# Tuning a nanobody against a DUF2190 family protein

The target is a DUF2190 family protein from *Oecophyllibacter saccharovorans*, possibly a single domain of it: MAVTPLSLQPGLALQQGLQTVFTAPGGTTVVTSGVAANSADSITTLSVSVTRAGGQAVFLIPARQVATMGTDLLPELSGLVLNKGDVLSAGGAGLQLVLNGYSLS

The starting nanobody is: EVQLQASGGGLVQPGGSLRLSCAASGITGRVLFTSWYRQAPGKQREVVATILSTGLTKYQDSVEGRFTISRDMAKNTVYLQMNSLKPEDTAVYFCNALIKGEEFEEYWGQGTQVTVSS

This is the structural model for those sequences.
């Protein structure tokens, strides 16, 4: 067993549609923080969902505008527990995404 | 100023039991998880049990079935019930918590000595 801080998603340029940004490996993952940064010259809509293994997608952030040159700190993800096979998905054309957390293996 | 106070260690014979307590004070944020670690002389510190804010528990294989982590939210205290103790459980035990205040921070209690000796 180990409790390890990790870069869950070290960096990803998001597309408009929802895409997988993290699939939880074995053990348990706790999401602590993240950033979605908009370096585009227009407002972008951020969406975030979680899909539990064997389940359907649930939106954590259905739609939230991120201003040009703005950041979103993803407070909805803070403390989120993920088990093996759970998937985080996100979308927002031109947003840069980083996620951090802990692995409890 | 979060403080964790670990207590309950002692000297027991093999097969005995102890209950460790980790009392928390000064918490102004949300506790995401609390863990018990142990460190035997000359060895690396290792996690033995963790309890998440959701109530989910996880154990090191060598202690699963013998140790139980639990919490009393009214007292802000996490317990480690240690049954069927073995000499290899001899270590200093530390509690640790990940807490979200302004930012996420890990906090450590002082150690409490557990000695299992015939």

Residues are numbered sequentially along each chain, without an antibody numbering scheme. Every structure and change in binding described here is computed, and none is measured.

The site lies mostly on the target's strands. It combines nonpolar Ala2, Val3, Val30, Val81 and Leu104 with Thr28, Thr32, Ser33, Gly79 and aromatic Tyr102, while loops supply Met1 and Ser78. The nanobody meets it with all three binding loops (CDRs) and framework residue Val47.

## 1. p.Leu56Phe

The p.Leu56Phe mutant is predicted to bind far less avidly than the starting design. Leu56, in CDR2, only grazes the target's Thr28 and Asn83, and with phenylalanine the complex cannot be modelled reliably. A rigid ring may be hard to accommodate even at this edge.

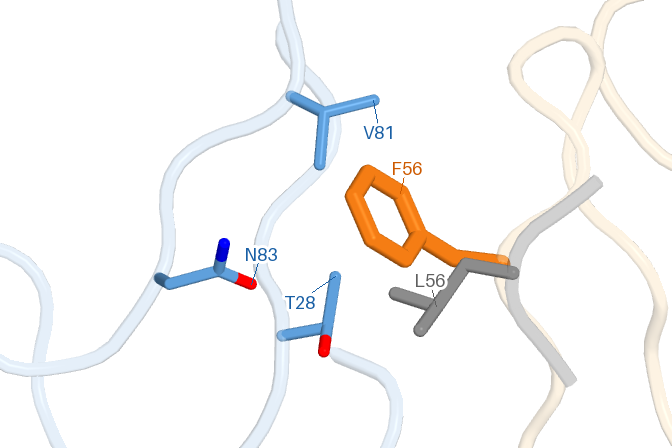
The p.Leu56Phe substitution near target Thr28, Val81 and Asn83, with the old side chain gray, the new one orange and the target's residues blue. These views use one predicted model apiece and draw its polar contacts as dashes; only those that persist from model to model count as bonds in the text.

## 2. p.Lys58Trp

Variant p.Lys58Trp is predicted to be strongly affinity-lowering. CDR2's Lys58 lies against the target's Met1, Thr28 and Leu104, whereas the mutant finds no convincing placement. Lysine's slender, flexible chain probably fits where a broad indole cannot.

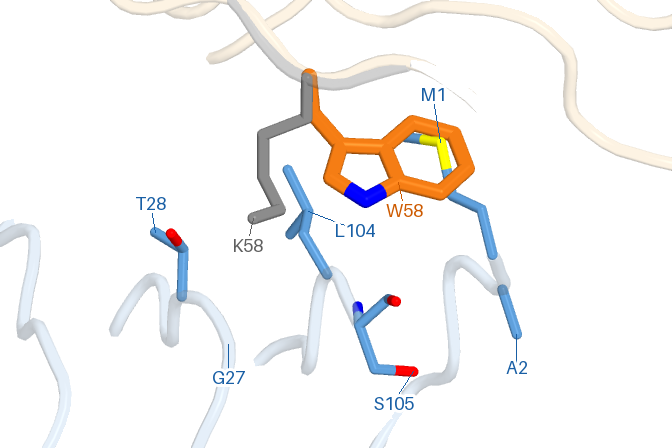
The p.Lys58Trp mutant, overlaid on the earlier pose, near target Met1, Thr28 and Leu104.

## 3. p.Leu32Arg

Where p.Leu32Arg is made, predicted affinity falls steeply. Leu32, in CDR1, rests on the target's Gly79, and arginine leaves the binding arrangement uncertain. A long, charged side chain may be a poor match for the bare backbone around a glycine.

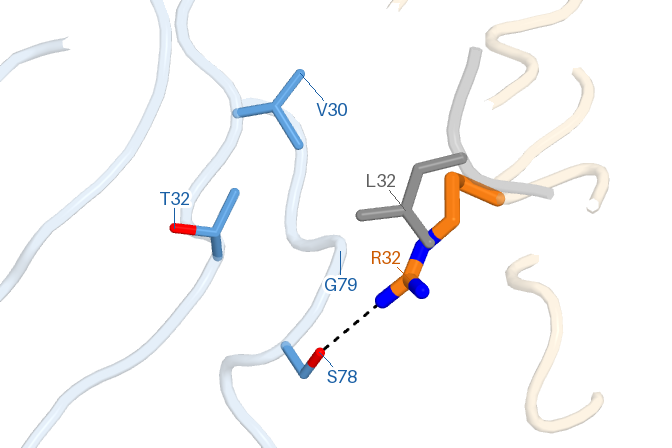
The p.Leu32Arg substitution near target Thr32, Ser78 and Gly79.

## 4. p.Thr54Ile

For predicted binding, p.Thr54Ile is beneficial. CDR2's Thr54 hardly reaches the target's Val81, but isoleucine settles against it. Keeping the branched shape while trading a hydroxyl for more hydrocarbon plausibly suits the valine. This mutant becomes the best design so far.

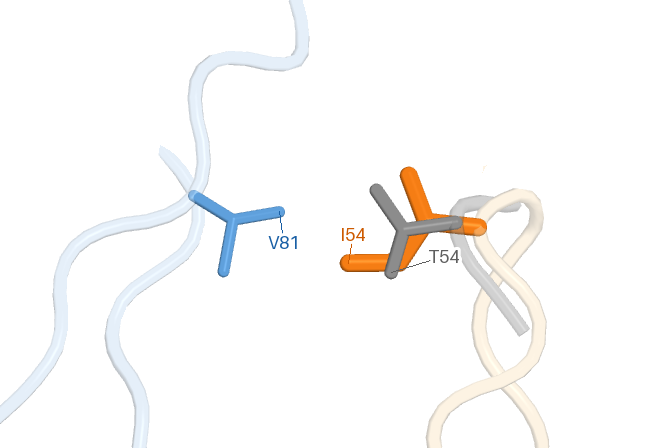
The p.Thr54Ile substitution beside target Val81.

## 5. p.Glu106Phe

Introduced into the Ile54 design, p.Glu106Phe is a major setback for predicted binding. Glu106, in CDR3, both leans on the target's Tyr102 and hydrogen-bonds to it. Phenylalanine keeps the packing but loses the bond, suggesting that the polar interaction matters.

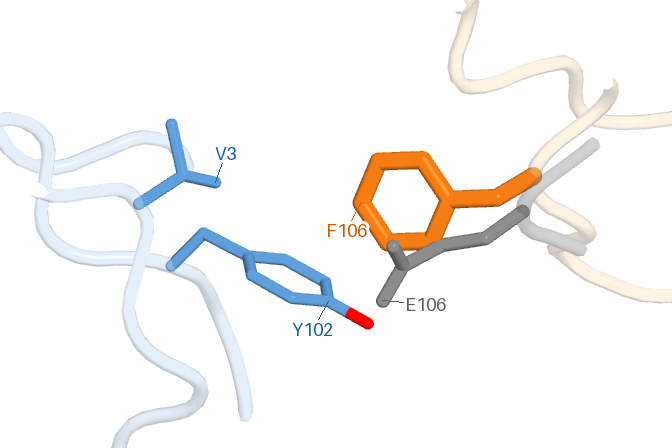
The p.Glu106Phe substitution near target Val3 and Tyr102.

## 6. p.Lys58Ser

Following p.Lys58Ser, the binder is expected to bind much more weakly. No dependable complex emerges, and serine is probably too short to span the target's Met1, Thr28 and Leu104 as lysine does. Shrinking this side chain serves no better than enlarging it.

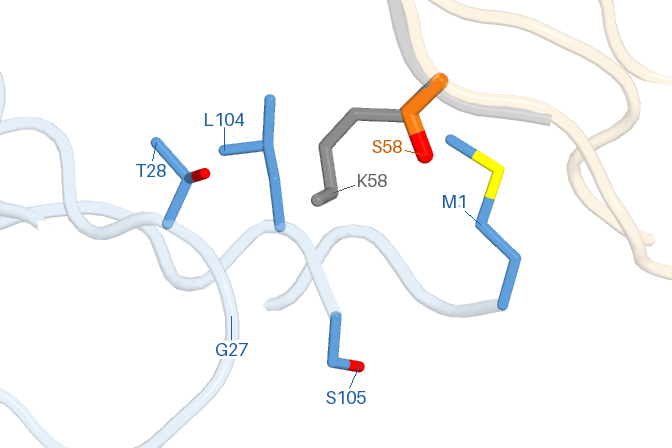
The p.Lys58Ser mutant, overlaid on the earlier pose, near target Met1, Thr28 and Leu104.

## 7. p.Phe104Pro

The p.Phe104Pro mutant is predicted to bind more avidly than the best design so far. In CDR3, Phe104 contacts the target's Thr32, while proline reaches both Thr32 and Ser33. Elsewhere, binder Leu32 now meets target Thr32, binder Phe33 meets target Val30, and binder Lys100 meets target Ser78.

Proline's compact ring restricts the backbone, which may hold the loop in a shape that seats the whole binder better. It is carried forward alongside Ile54.

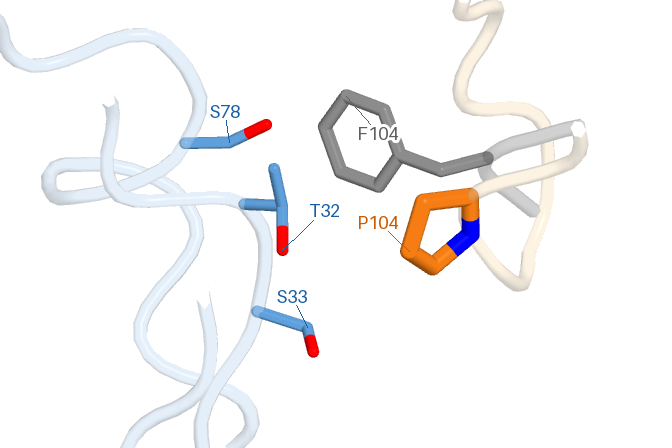
The p.Phe104Pro substitution near target Thr32, Ser33 and Ser78.

## 8. p.Glu106Ile

Variant p.Glu106Ile is computed to lower affinity sharply. Isoleucine cannot make glutamate's hydrogen bond to target Tyr102 and holds no lasting contact with the target. The binder's Phe33 and Lys100 also release target Val30 and Ser78, respectively, so Glu106 may help position the wider interface.

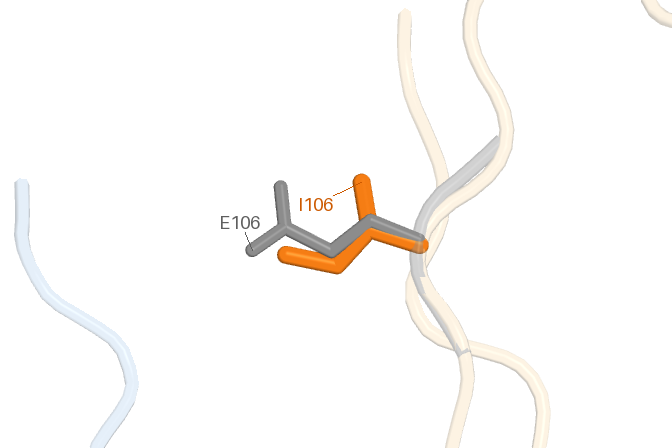
The p.Glu106Ile substitution, with the old binder overlaid on the new pose and no target residue close enough to draw.

## 9. p.Leu52Phe

With p.Leu52Phe, predicted affinity drops a long way. CDR2's Leu52 nestles among the target's Val30, Val81 and Leu104, and the phenylalanine mutant cannot be placed with confidence. Both side chains are hydrophobic, so size or shape is the likely problem.

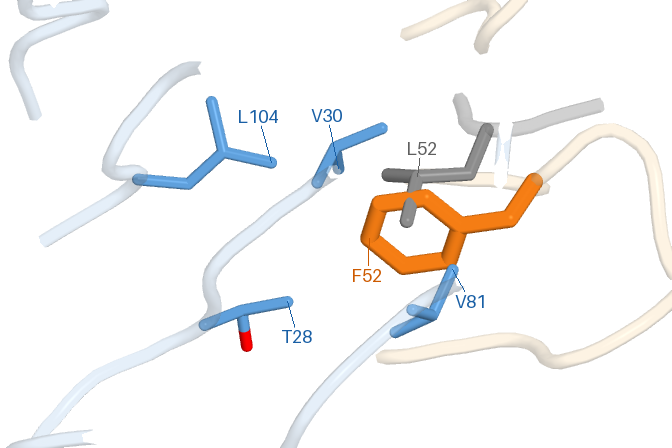
The p.Leu52Phe substitution near target Val30, Val81 and Leu104.

## 10. p.Glu106Gly

For modelled binding, p.Glu106Gly is very harmful. Removing the side chain removes its packing and hydrogen bond with target Tyr102. The backbone of binder Pro104 bonds to that tyrosine instead, but the proline leaves target Thr32 and Ser33. The new bond apparently does not compensate.

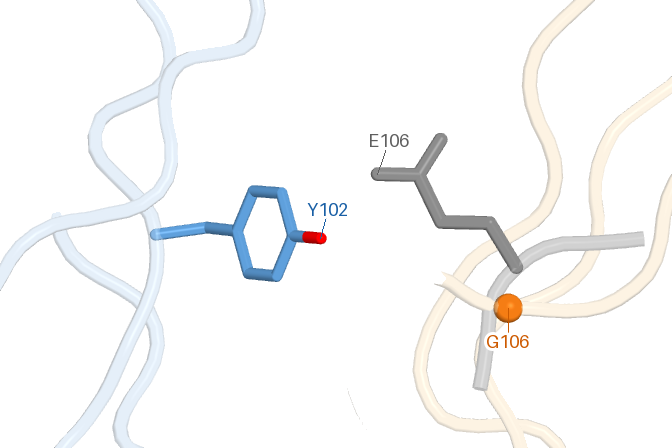
The p.Glu106Gly substitution near target Tyr102.

## 11. p.Leu56Asn

In this binder, p.Leu56Asn is a roughly neutral change for predicted binding. Leu56 now just brushes target Val81, and asparagine makes no consistent contact. Binder Leu52 loses target Val30, and binder Lys58 loses a hydrogen bond it has acquired to target Thr28, at little apparent cost. Position 56 seems to tolerate a modest polar residue, but leucine stays.

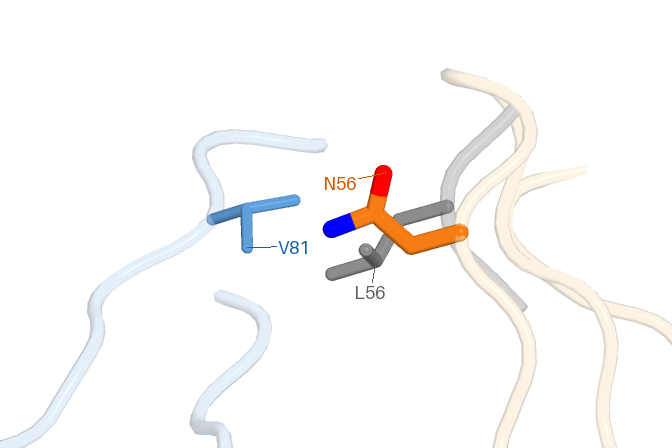
The p.Leu56Asn substitution near target Val81.

## 12. p.Leu32Ser

After p.Leu32Ser, the binder is predicted to hold the target far more weakly. Leucine at this point sits against target Thr32, and serine yields no trustworthy arrangement. Taken with arginine, this suggests a need for an uncharged, nonpolar side chain of some length.

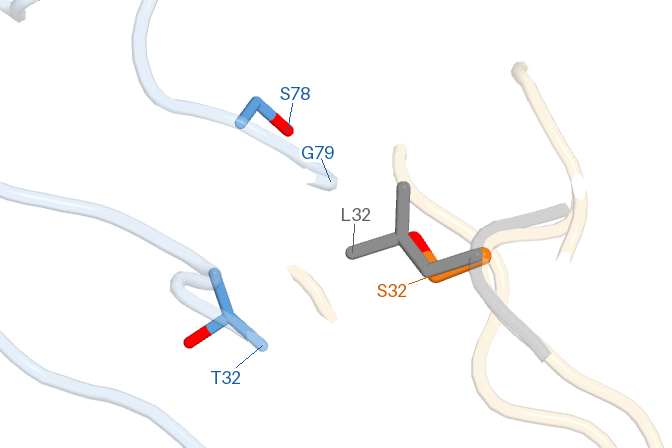
The p.Leu32Ser mutant, overlaid on the earlier pose, near target Thr32, Ser78 and Gly79.

## 13. p.Pro104Thr

The p.Pro104Thr mutant is expected to bind much less avidly than the best design so far. Proline lies against the target's Thr32 and Ser33, but with threonine the complex is poorly defined. Smallness alone therefore seems not to explain proline's advantage over phenylalanine, and its ring or backbone constraint may matter.

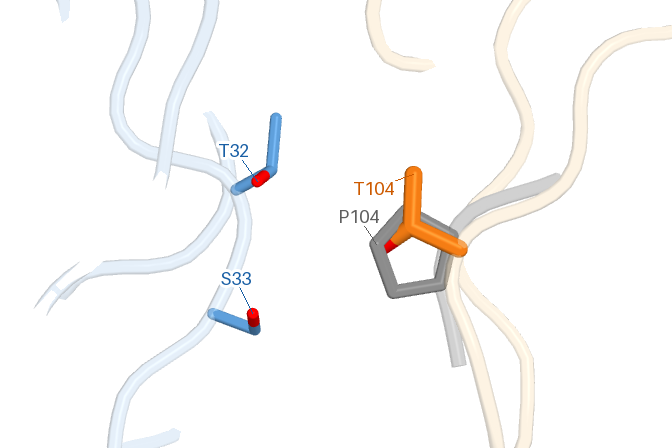
The p.Pro104Thr mutant, overlaid on the earlier pose, near target Thr32 and Ser33.

## 14. p.Leu56Ile

Variant p.Leu56Ile is predicted to be broadly affinity-preserving. Leucine's glancing contact with target Val81 fades, and binder Pro104 loses target Ser33. Like asparagine, isoleucine is close to leucine in size, which may be why both are tolerated where phenylalanine is not. Leucine is again retained.

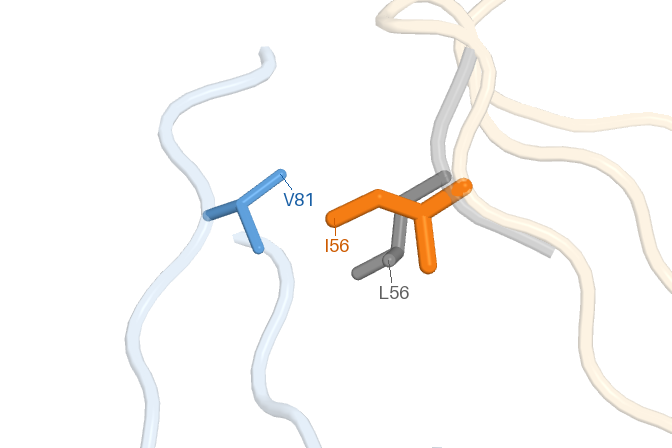
The p.Leu56Ile substitution near target Val81.

## 15. p.Lys58His

Where p.Lys58His is made, predicted affinity declines, though less severely than with tryptophan or serine. Histidine keeps the contact with target Met1 and the hydrogen bond to target Thr28, but no longer packs against Thr28 or the target's Leu104. Lysine's long hydrocarbon stem thus appears to contribute, although its charge may too.

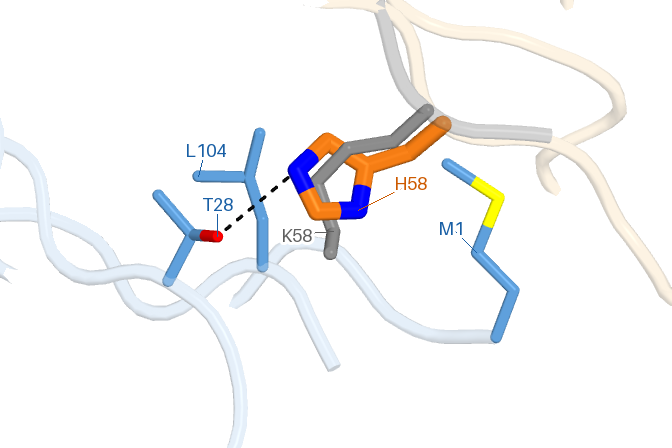
The p.Lys58His substitution near target Met1, Thr28 and Leu104.

## 16. p.Leu32Met

For predicted binding, p.Leu32Met is largely inconsequential. Methionine keeps leucine's contact with target Thr32 and extends to target Ser78. Binder Lys100 gains a hydrogen bond to the backbone of target Thr32, while binder Phe33 loses target Val30. Another medium-sized nonpolar residue seems to do the same job, and leucine remains.

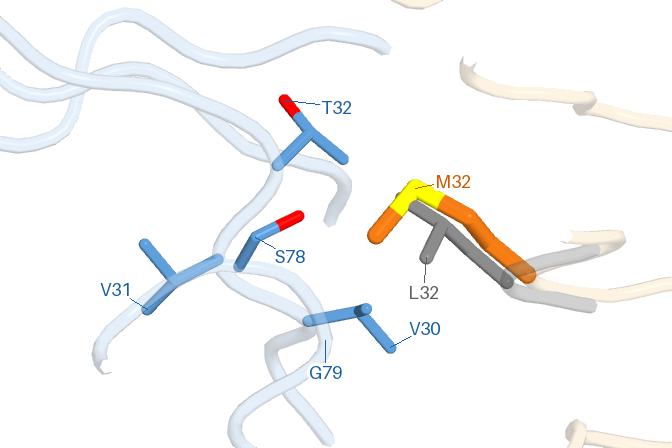
The p.Leu32Met substitution near target Val30, Thr32 and Ser78.

## 17. p.Glu106Pro

Introduced here, p.Glu106Pro is a large setback for predicted binding. Proline has no stable target contact to replace glutamate's hold on target Tyr102. Binder Phe33 picks up target Leu104, but the binder's Val47, Thr50 and Pro104 lose the target's Ala2, Leu104 and Thr32, respectively. Every replacement tried at 106 lacks glutamate's hydrogen bond, a likely shared cause.

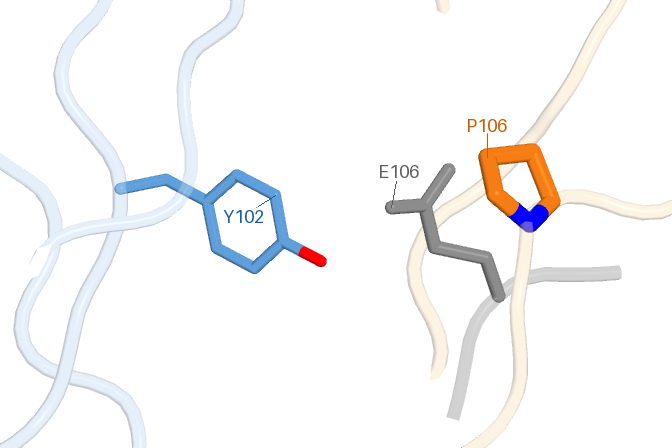
The p.Glu106Pro substitution near target Tyr102.

## The final design

The best design overall carries p.Thr54Ile and p.Phe104Pro: EVQLQASGGGLVQPGGSLRLSCAASGITGRVLFTSWYRQAPGKQREVVATILSIGLTKYQDSVEGRFTISRDMAKNTVYLQMNSLKPEDTAVYFCNALIKGEEPEEYWGQGTQVTVSS

It is predicted to bind far better than the starting nanobody, although confidence in the modelled interface is only moderate.

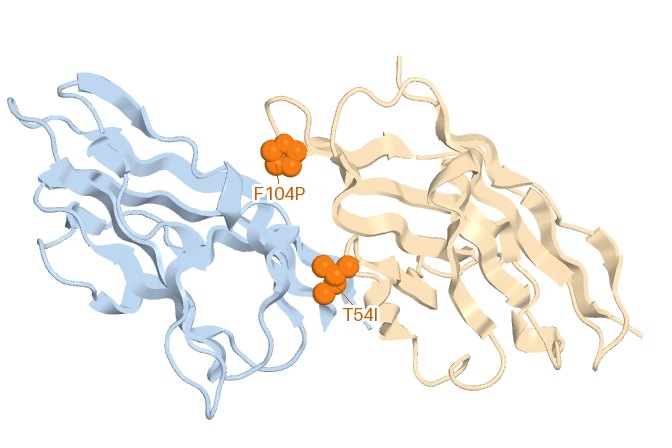
The final complex, with the target pale blue, the binder pale orange and the side chains that differ from the start as orange spheres.

## What this target wants

The predictions favor aliphatic side chains on the target's nonpolar patch: binder Leu52 among Val30, Val81 and Leu104, and binder Ile54 against Val81. They also favor a long, slim lysine at binder position 58, reaching across target Met1, Thr28 and Leu104.

Beside target Thr32, the preference is for leucine or methionine at binder position 32 and proline at binder position 104. Target Tyr102 appears to want a hydrogen-bonding partner, supplied by binder Glu106. The binder's Arg30, Phe33, Val47, Thr50, Leu98 and Lys100 complete the modelled interface, but are never varied.

On the binder, the predictions argue against bulky aromatics at 52, 56 and 58, serine or histidine at 58, arginine or serine at 32, threonine at 104, and nonpolar residues or glycine at 106. Position 56 otherwise allows some freedom, accepting leucine, isoleucine or asparagine about equally.